# A nanobody against a bacterial DUF4160 domain-containing protein

Target sequence: MTHPQPGLEEDDLFLMANLSPARTGLPFVVWISPRGNAQHDIRVKVSRGPAAHNFVTVALRPLRVIGGELSAQDLELLRRWVELNWDVLRGYWDGSIQYTEDAIAQLRSIA

Starting nanobody, numbered sequentially along the chain: QVQLQESGGGLVQAGGSLRLSCAASGNTRRLWNLGWYRQAPGKEREFVAAINWDGLYMYADSVKGRFTISRDNAKNTVYLQMNSLKPEDTAVYYCASESSHYWGQGTQVTVSS

In silico complex, binder last:
């Protein structure tokens, strides 16, 4: 049986953990994932609501927008959240934090 | 280990409605995203809808406005209310968790014209 093992794009959004503003303190939804089969380094996606459209893709090392647009203010907020949570985000990406609930339990809010 | 059990599939005429359920059991502390994929004969599996523990939901474009996903965390159960069904919605519907670590066995939905 074949499980979805796609890249971190489009139809794989169900496979990403989406984090609401209430959990992160950010004014947008952040989507995180493990590396899986990705050939790139750690990234996150940002959206303004629950819809799986109009994502902004942000590389985390170094921090920069690589798809879509994010204001300088919003990128600075994301930077603060990423710095606060770097070990957890890396662990989830690298697989040392295997389960999504364990990663989410360790993530801290900037609020 | 988590087990996912789908129910609620069946045969329905176009324009009709069905409600699918997915009950999670076993070592279920908190499954973050739970939701639905579907696979029609001869087609690739496609995302349908998902909802996370906090109630943040998402839908595939093909089902927006017709399907509603909801979740009862106390029962570890996710529901998919499917309204205005079309023949193209015919598929086996699978309940799944995020990261595809857990999958149900599937429930058949058949929409006749």

All structures and binding effects here are computed predictions, with no laboratory measurement behind them.

## CDR1 and CDR3 near target F14

Problem: What do the binder substitutions G35->D, S99->G and S100->L do together?

Solution: Predicted binding is reduced. L100 packs against target L15, but D35 makes no stable contact and G99 only grazes the target. The pose shifts, and binder W32 and N33 lose hydrogen bonds to the target N18 side chain. The starting design remains the baseline.

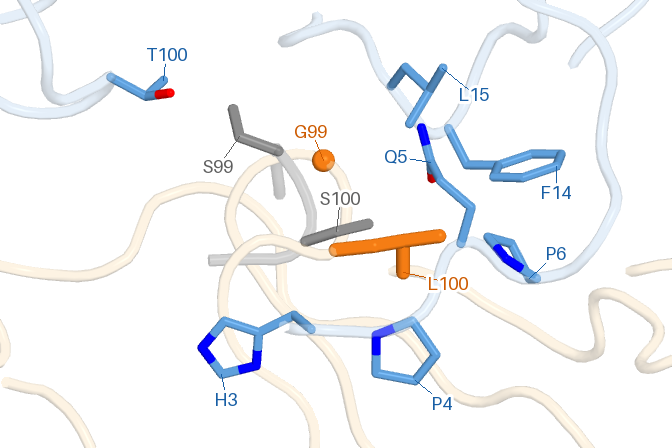
S100->L and S99->G near target F14, L15 and T100, with old side chains gray, new ones orange and target residues blue. Each close-up shows one of several predicted models, with close polar atoms joined by dashes; the description keeps to bonds found in a majority of the models.

Problem: How does N33->A in CDR1 fare?

Solution: The calculation disfavors it, and no reliable pose emerges. N33 hydrogen-bonds to target N18 and the M16 backbone, which alanine's methyl group cannot do.

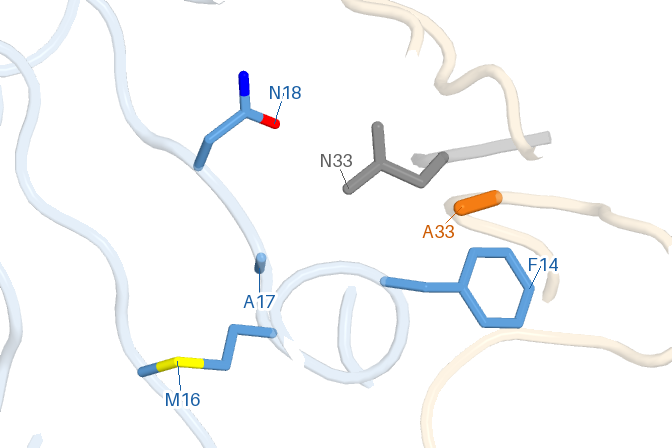
N33->A beside target F14, M16 and N18.

## CDR2 near target R23

Problem: What happens with D54->W in CDR2?

Solution: Predicted binding is greatly reduced, and the pose becomes uncertain. D54 forms a salt bridge with target R23, so losing the negative charge is a likely cause, though added bulk may contribute.

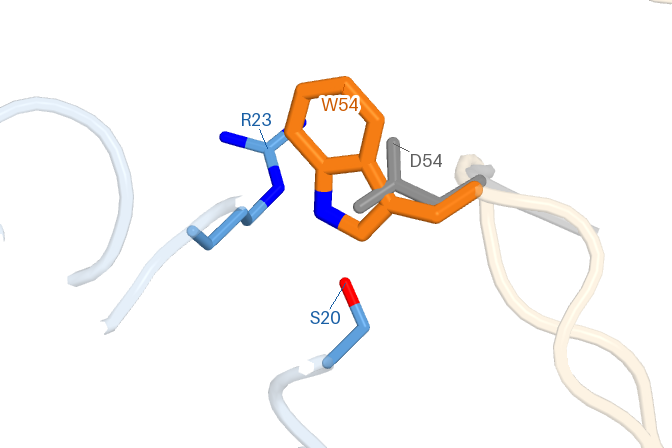
D54->W near target S20 and R23, with the variant laid onto the earlier pose.

Problem: What about D54->E with L56->R and, in CDR3, Y102->T?

Solution: The set is strongly disfavored by the calculation, with no dependable pose. Glutamate keeps the charge but lengthens the reach. Arginine replaces a leucine packed against target N18, V29 and P50, while Y102 has no stable contact to lose. No single substitution can be blamed.

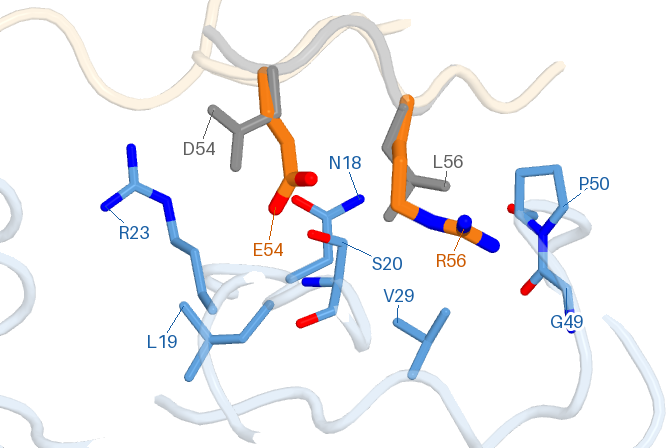
L56->R and D54->E near target R23, V29 and P50, with the variant laid onto the earlier pose.

## CDR1 and the target's T100–I104 helix

Problem: How do W32->Y and L34->M in CDR1 combine with L56->I?

Solution: Predicted binding is reduced. Y32 keeps tryptophan's contacts with target A17, T100, I104 and the N18 backbone, but loses L19, R23 and the N18 side chain. Binder N33 also loses its bond to N18. I56 trades target P50 for S20 and W31, and M34 makes no stable contact.

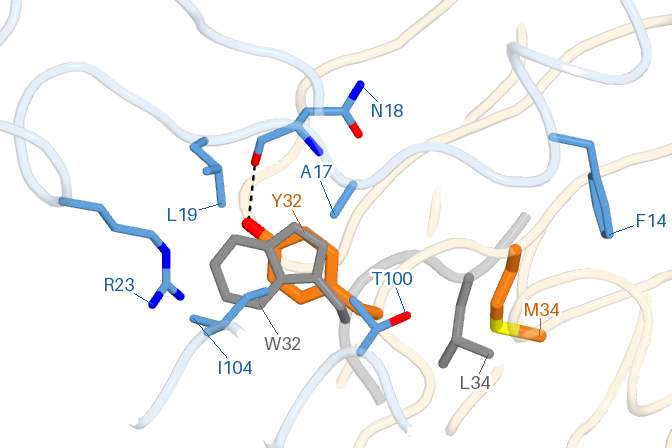
W32->Y and L34->M near target F14, A17, N18 and I104.

Problem: What follows from R29->Y and W32->R, with A50->F in CDR2?

Solution: The calculation strongly disfavors them and finds no convincing pose. R29's salt bridge to target D102 is removed, a charge replaces the ring against target A17 and I104, and a bulky group may crowd target F14, where A50 packs. Any of these could be responsible.

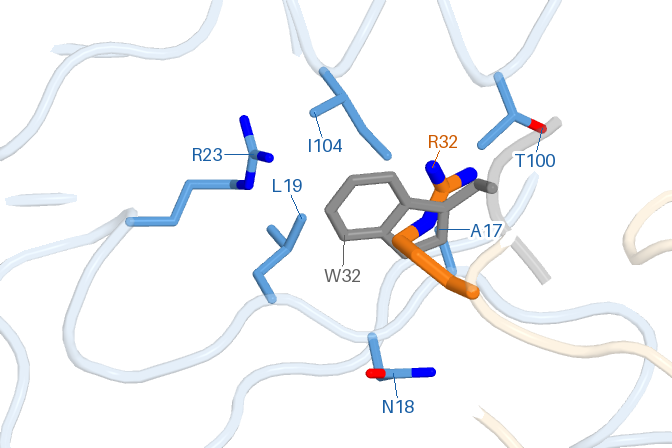
W32->R among target A17, N18, R23 and I104.

Problem: Does R30->G in CDR1 make a difference?

Solution: Predicted binding is essentially unchanged. R30 only brushes target E101, and glycine brushes Y99 and T100, so this side chain seems to contribute little in this pose. Binder W103 loses contact with target H3. The baseline still stands.

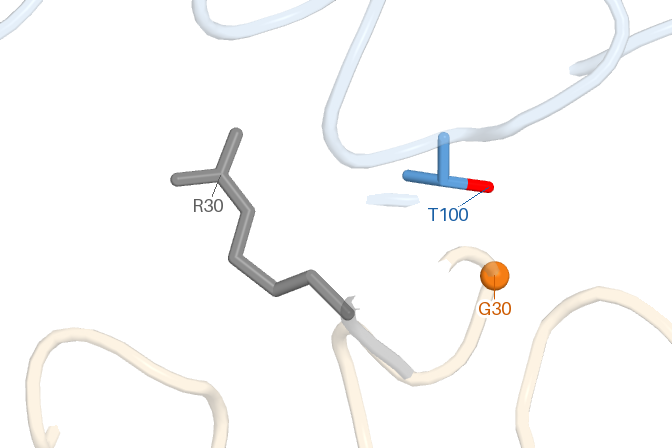
R30->G near target T100, with the old binder laid onto the new pose.

## Around the target's L13–N18 stretch

Problem: What does M58->Y do in CDR2?

Solution: Predicted binding is greatly improved. Methionine packs against target W31 alone, whereas tyrosine also reaches L13 and A52 and hydrogen-bonds to the F14 backbone. A broad ring with a polar tip seems to suit this site. The pose shifts: binder Y37 gains a hydrogen bond to target D11, while W32 and N33 give up theirs to target N18. Y58 is carried forward in the new baseline.

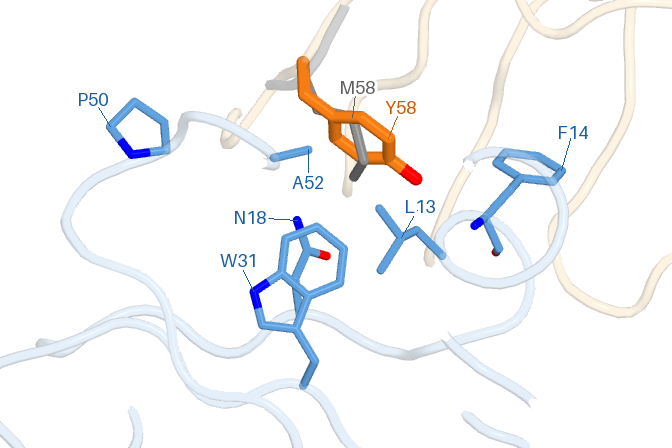
M58->Y among target L13, F14, W31 and A52.

Problem: On this baseline, how do W32->F, N33->Q and, in CDR3, H101->R fare?

Solution: They are strongly disfavored by the calculation. R101, unlike histidine, engages the target, at Y99 and the Q98 backbone. However, F32 loses target R23 and Q33 stops packing against F14. As the pose moves, binder framework residues Y37 and F47 lose target D11 and E10.

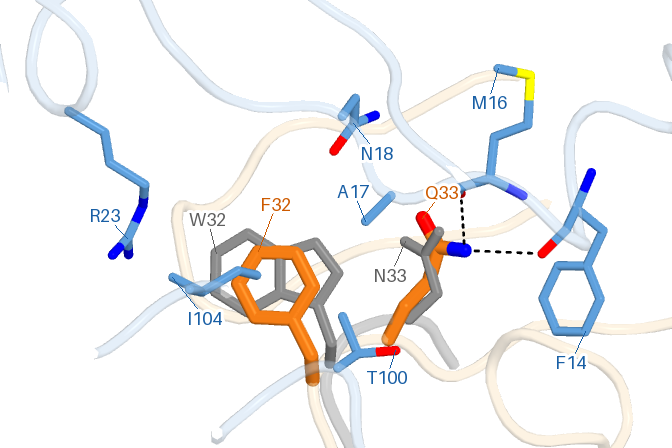
W32->F and N33->Q near target F14, M16, R23 and I104.

Problem: What does N33->Q do alone?

Solution: Predicted binding is sharply reduced. Glutamine packs against target F14 but loses the hydrogen bond to the M16 backbone, and the same framework contacts disappear in a shifted pose. With alanine also disfavored, the position appears to need both asparagine's amide and its length.

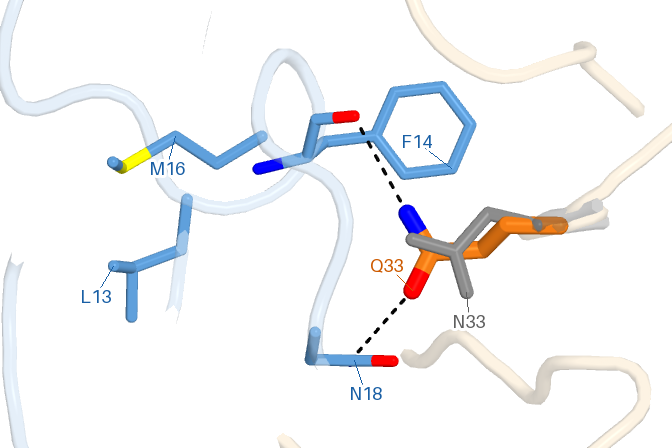
N33->Q beside target F14 and M16.

Problem: And W32->F alone?

Solution: The calculation strongly disfavors it too. The smaller ring keeps target A17 and I104 and gains N18, but loses R23 and T100. Binder W103 gains target P4, yet Y37's bond to D11 goes, as does the packing of F47 on E10 and A96 on F14. In this setting, phenylalanine seems to fill the site less well.

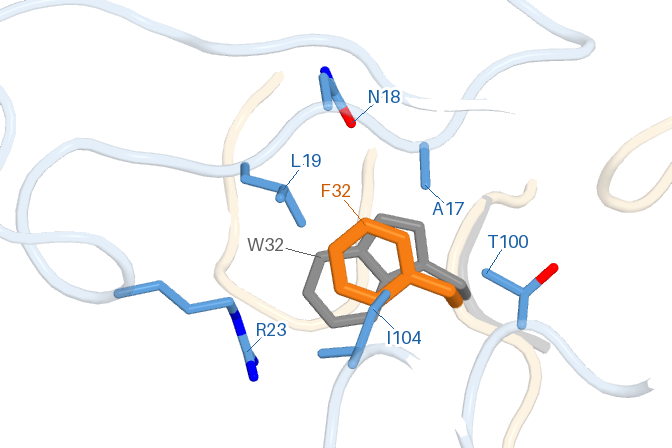
W32->F among target A17, R23, T100 and I104.

Problem: What is the effect of Y58->R?

Solution: Predicted binding is reduced. Like methionine, arginine packs only against target W31, giving up L13, A52 and the F14 backbone bond. Binder W32 and N33 regain hydrogen bonds to target N18, evidently without making up the difference.

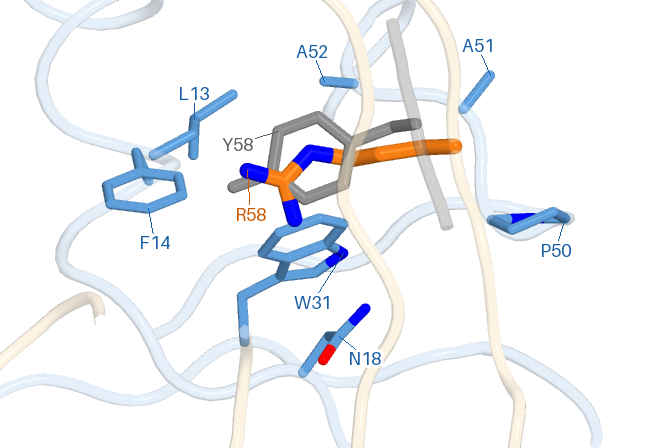
Y58->R among target L13, F14, W31 and A52.

## CDR1 and CDR2 along the target's R23 and E101 faces

Problem: How do L34->H, W53->L and L56->R perform together?

Solution: The trio is strongly disfavored by the calculation and yields no trustworthy pose. L34 and W53 have only slight contact with target F14 and R23, respectively. Arginine again replaces the leucine against target V29 and P50, which makes it a suspect, though it is never tested alone.

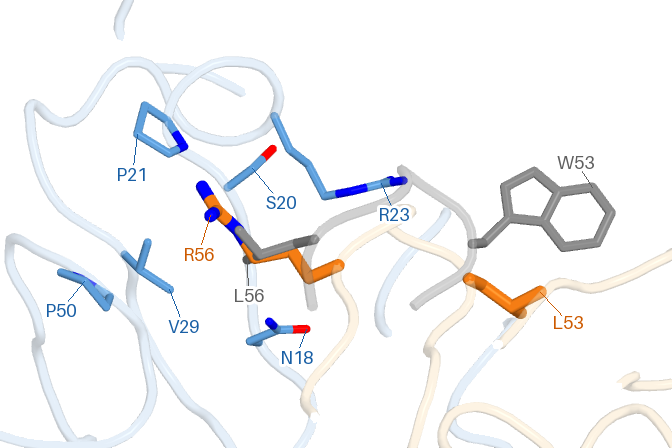
L56->R and W53->L near target R23, V29 and P50.

Problem: What about R29->K, W32->F and L34->M, all in CDR1?

Solution: Predicted binding is improved. F32 keeps target A17 and I104 and exchanges R23 and T100 for E101. Binder L31 and F32 make backbone hydrogen bonds to E101, and binder S99 bonds to it too, although Y37 loses its packing on target D11. K29 and M34 only graze the target, as their predecessors do. Since W32->F alone is disfavored, the gain appears to depend on its companions. All three enter the baseline.

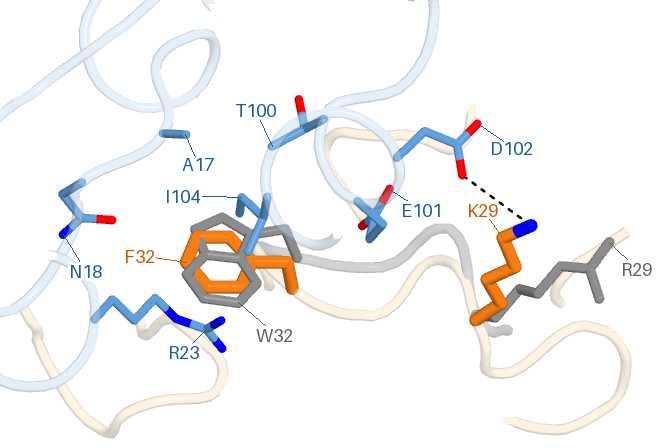
W32->F and R29->K near target A17, E101 and I104.

Problem: How does D54->Y fare?

Solution: Predicted binding is greatly reduced, with no reliable pose. Here D54 hydrogen-bonds to target S20 as well as pairing with R23. Tyrosine, like tryptophan, is large and uncharged, which suggests that a compact acid suits this spot.

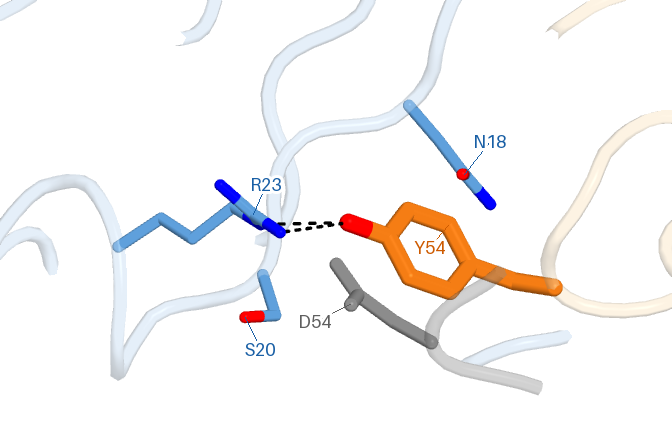
D54->Y beside target S20 and R23.

Problem: What does R30->K do?

Solution: The calculation disfavors it. In this baseline, R30 packs against target Y99 and E101 and forms a salt bridge with D102. Lysine keeps only Y99, and binder S99 loses its bond to E101, though F32 gains target T100. Arginine's reach and broad charged tip seem to matter now that the side chain is engaged.

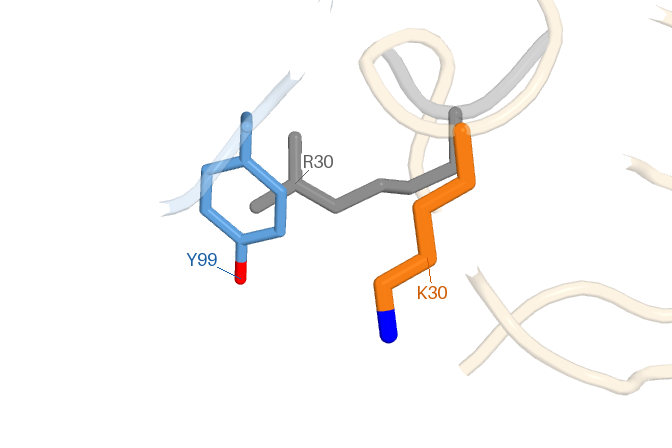
R30->K beside target Y99, with the old binder laid onto the new pose.

Problem: What happens on reverting with M34->L?

Solution: Predicted binding is greatly reduced. Both residues only skim target F14, so direct contact does not explain it. Binder L31 and F32 lose their backbone bonds to target E101, and F32 its packing there. Methionine probably helps shape CDR1 for this arrangement.

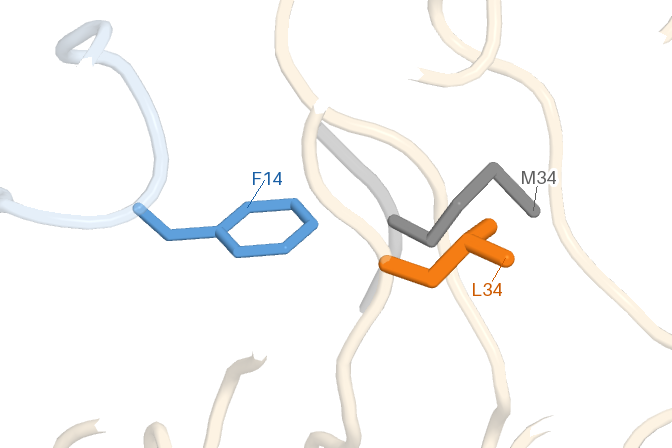
M34->L near target F14.

## The whole interface

The best design carries R29->K, W32->F, L34->M and M58->Y, and its predicted binding is greatly improved over the start, with a confidently modelled interface.

Its sequence: QVQLQESGGGLVQAGGSLRLSCAASGNTKRLFNMGWYRQAPGKEREFVAAINWDGLYYYADSVKGRFTISRDNAKNTVYLQMNSLKPEDTAVYYCASESSHYWGQGTQVTVSS

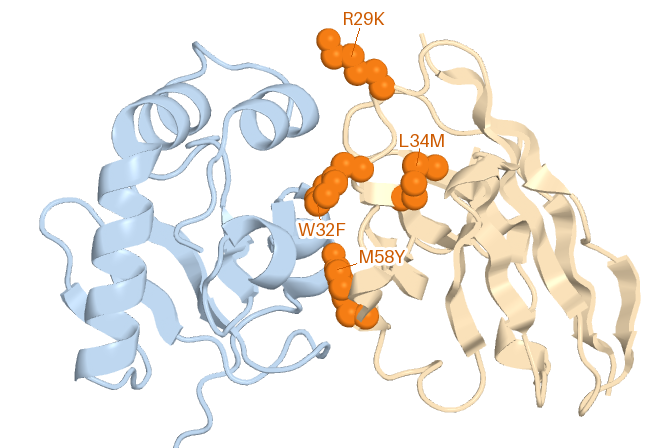
The final complex, with the target pale blue, the binder pale orange and side chains that differ from the start as orange spheres.

The predictions favor a binder that surrounds target F14, here with N33, Y37, A50, A96 and E98. They favor tyrosine at binder position 58, to cover target L13, W31 and A52 and bond to the nearby backbone. Short polar side chains suit the target's M16–R23 stretch: N33 for the M16 backbone, N52 for N18, and the acidic D54 for S20 and R23. Nonpolar L56 covers target V29.

At the target's T100–I104 helix, they favor binder R30 for D102 and an aromatic residue at 32 against A17 and I104. Phenylalanine is favored there only in a design that also has M34, where the CDR1 backbone bonds to target E101.

The calculations argue against changing N33's length, putting large aromatics at 54, placing arginine at 58 or lysine at 30, and pairing F32 with L34. Arginine at 56 is also suspect, though only from combined substitutions.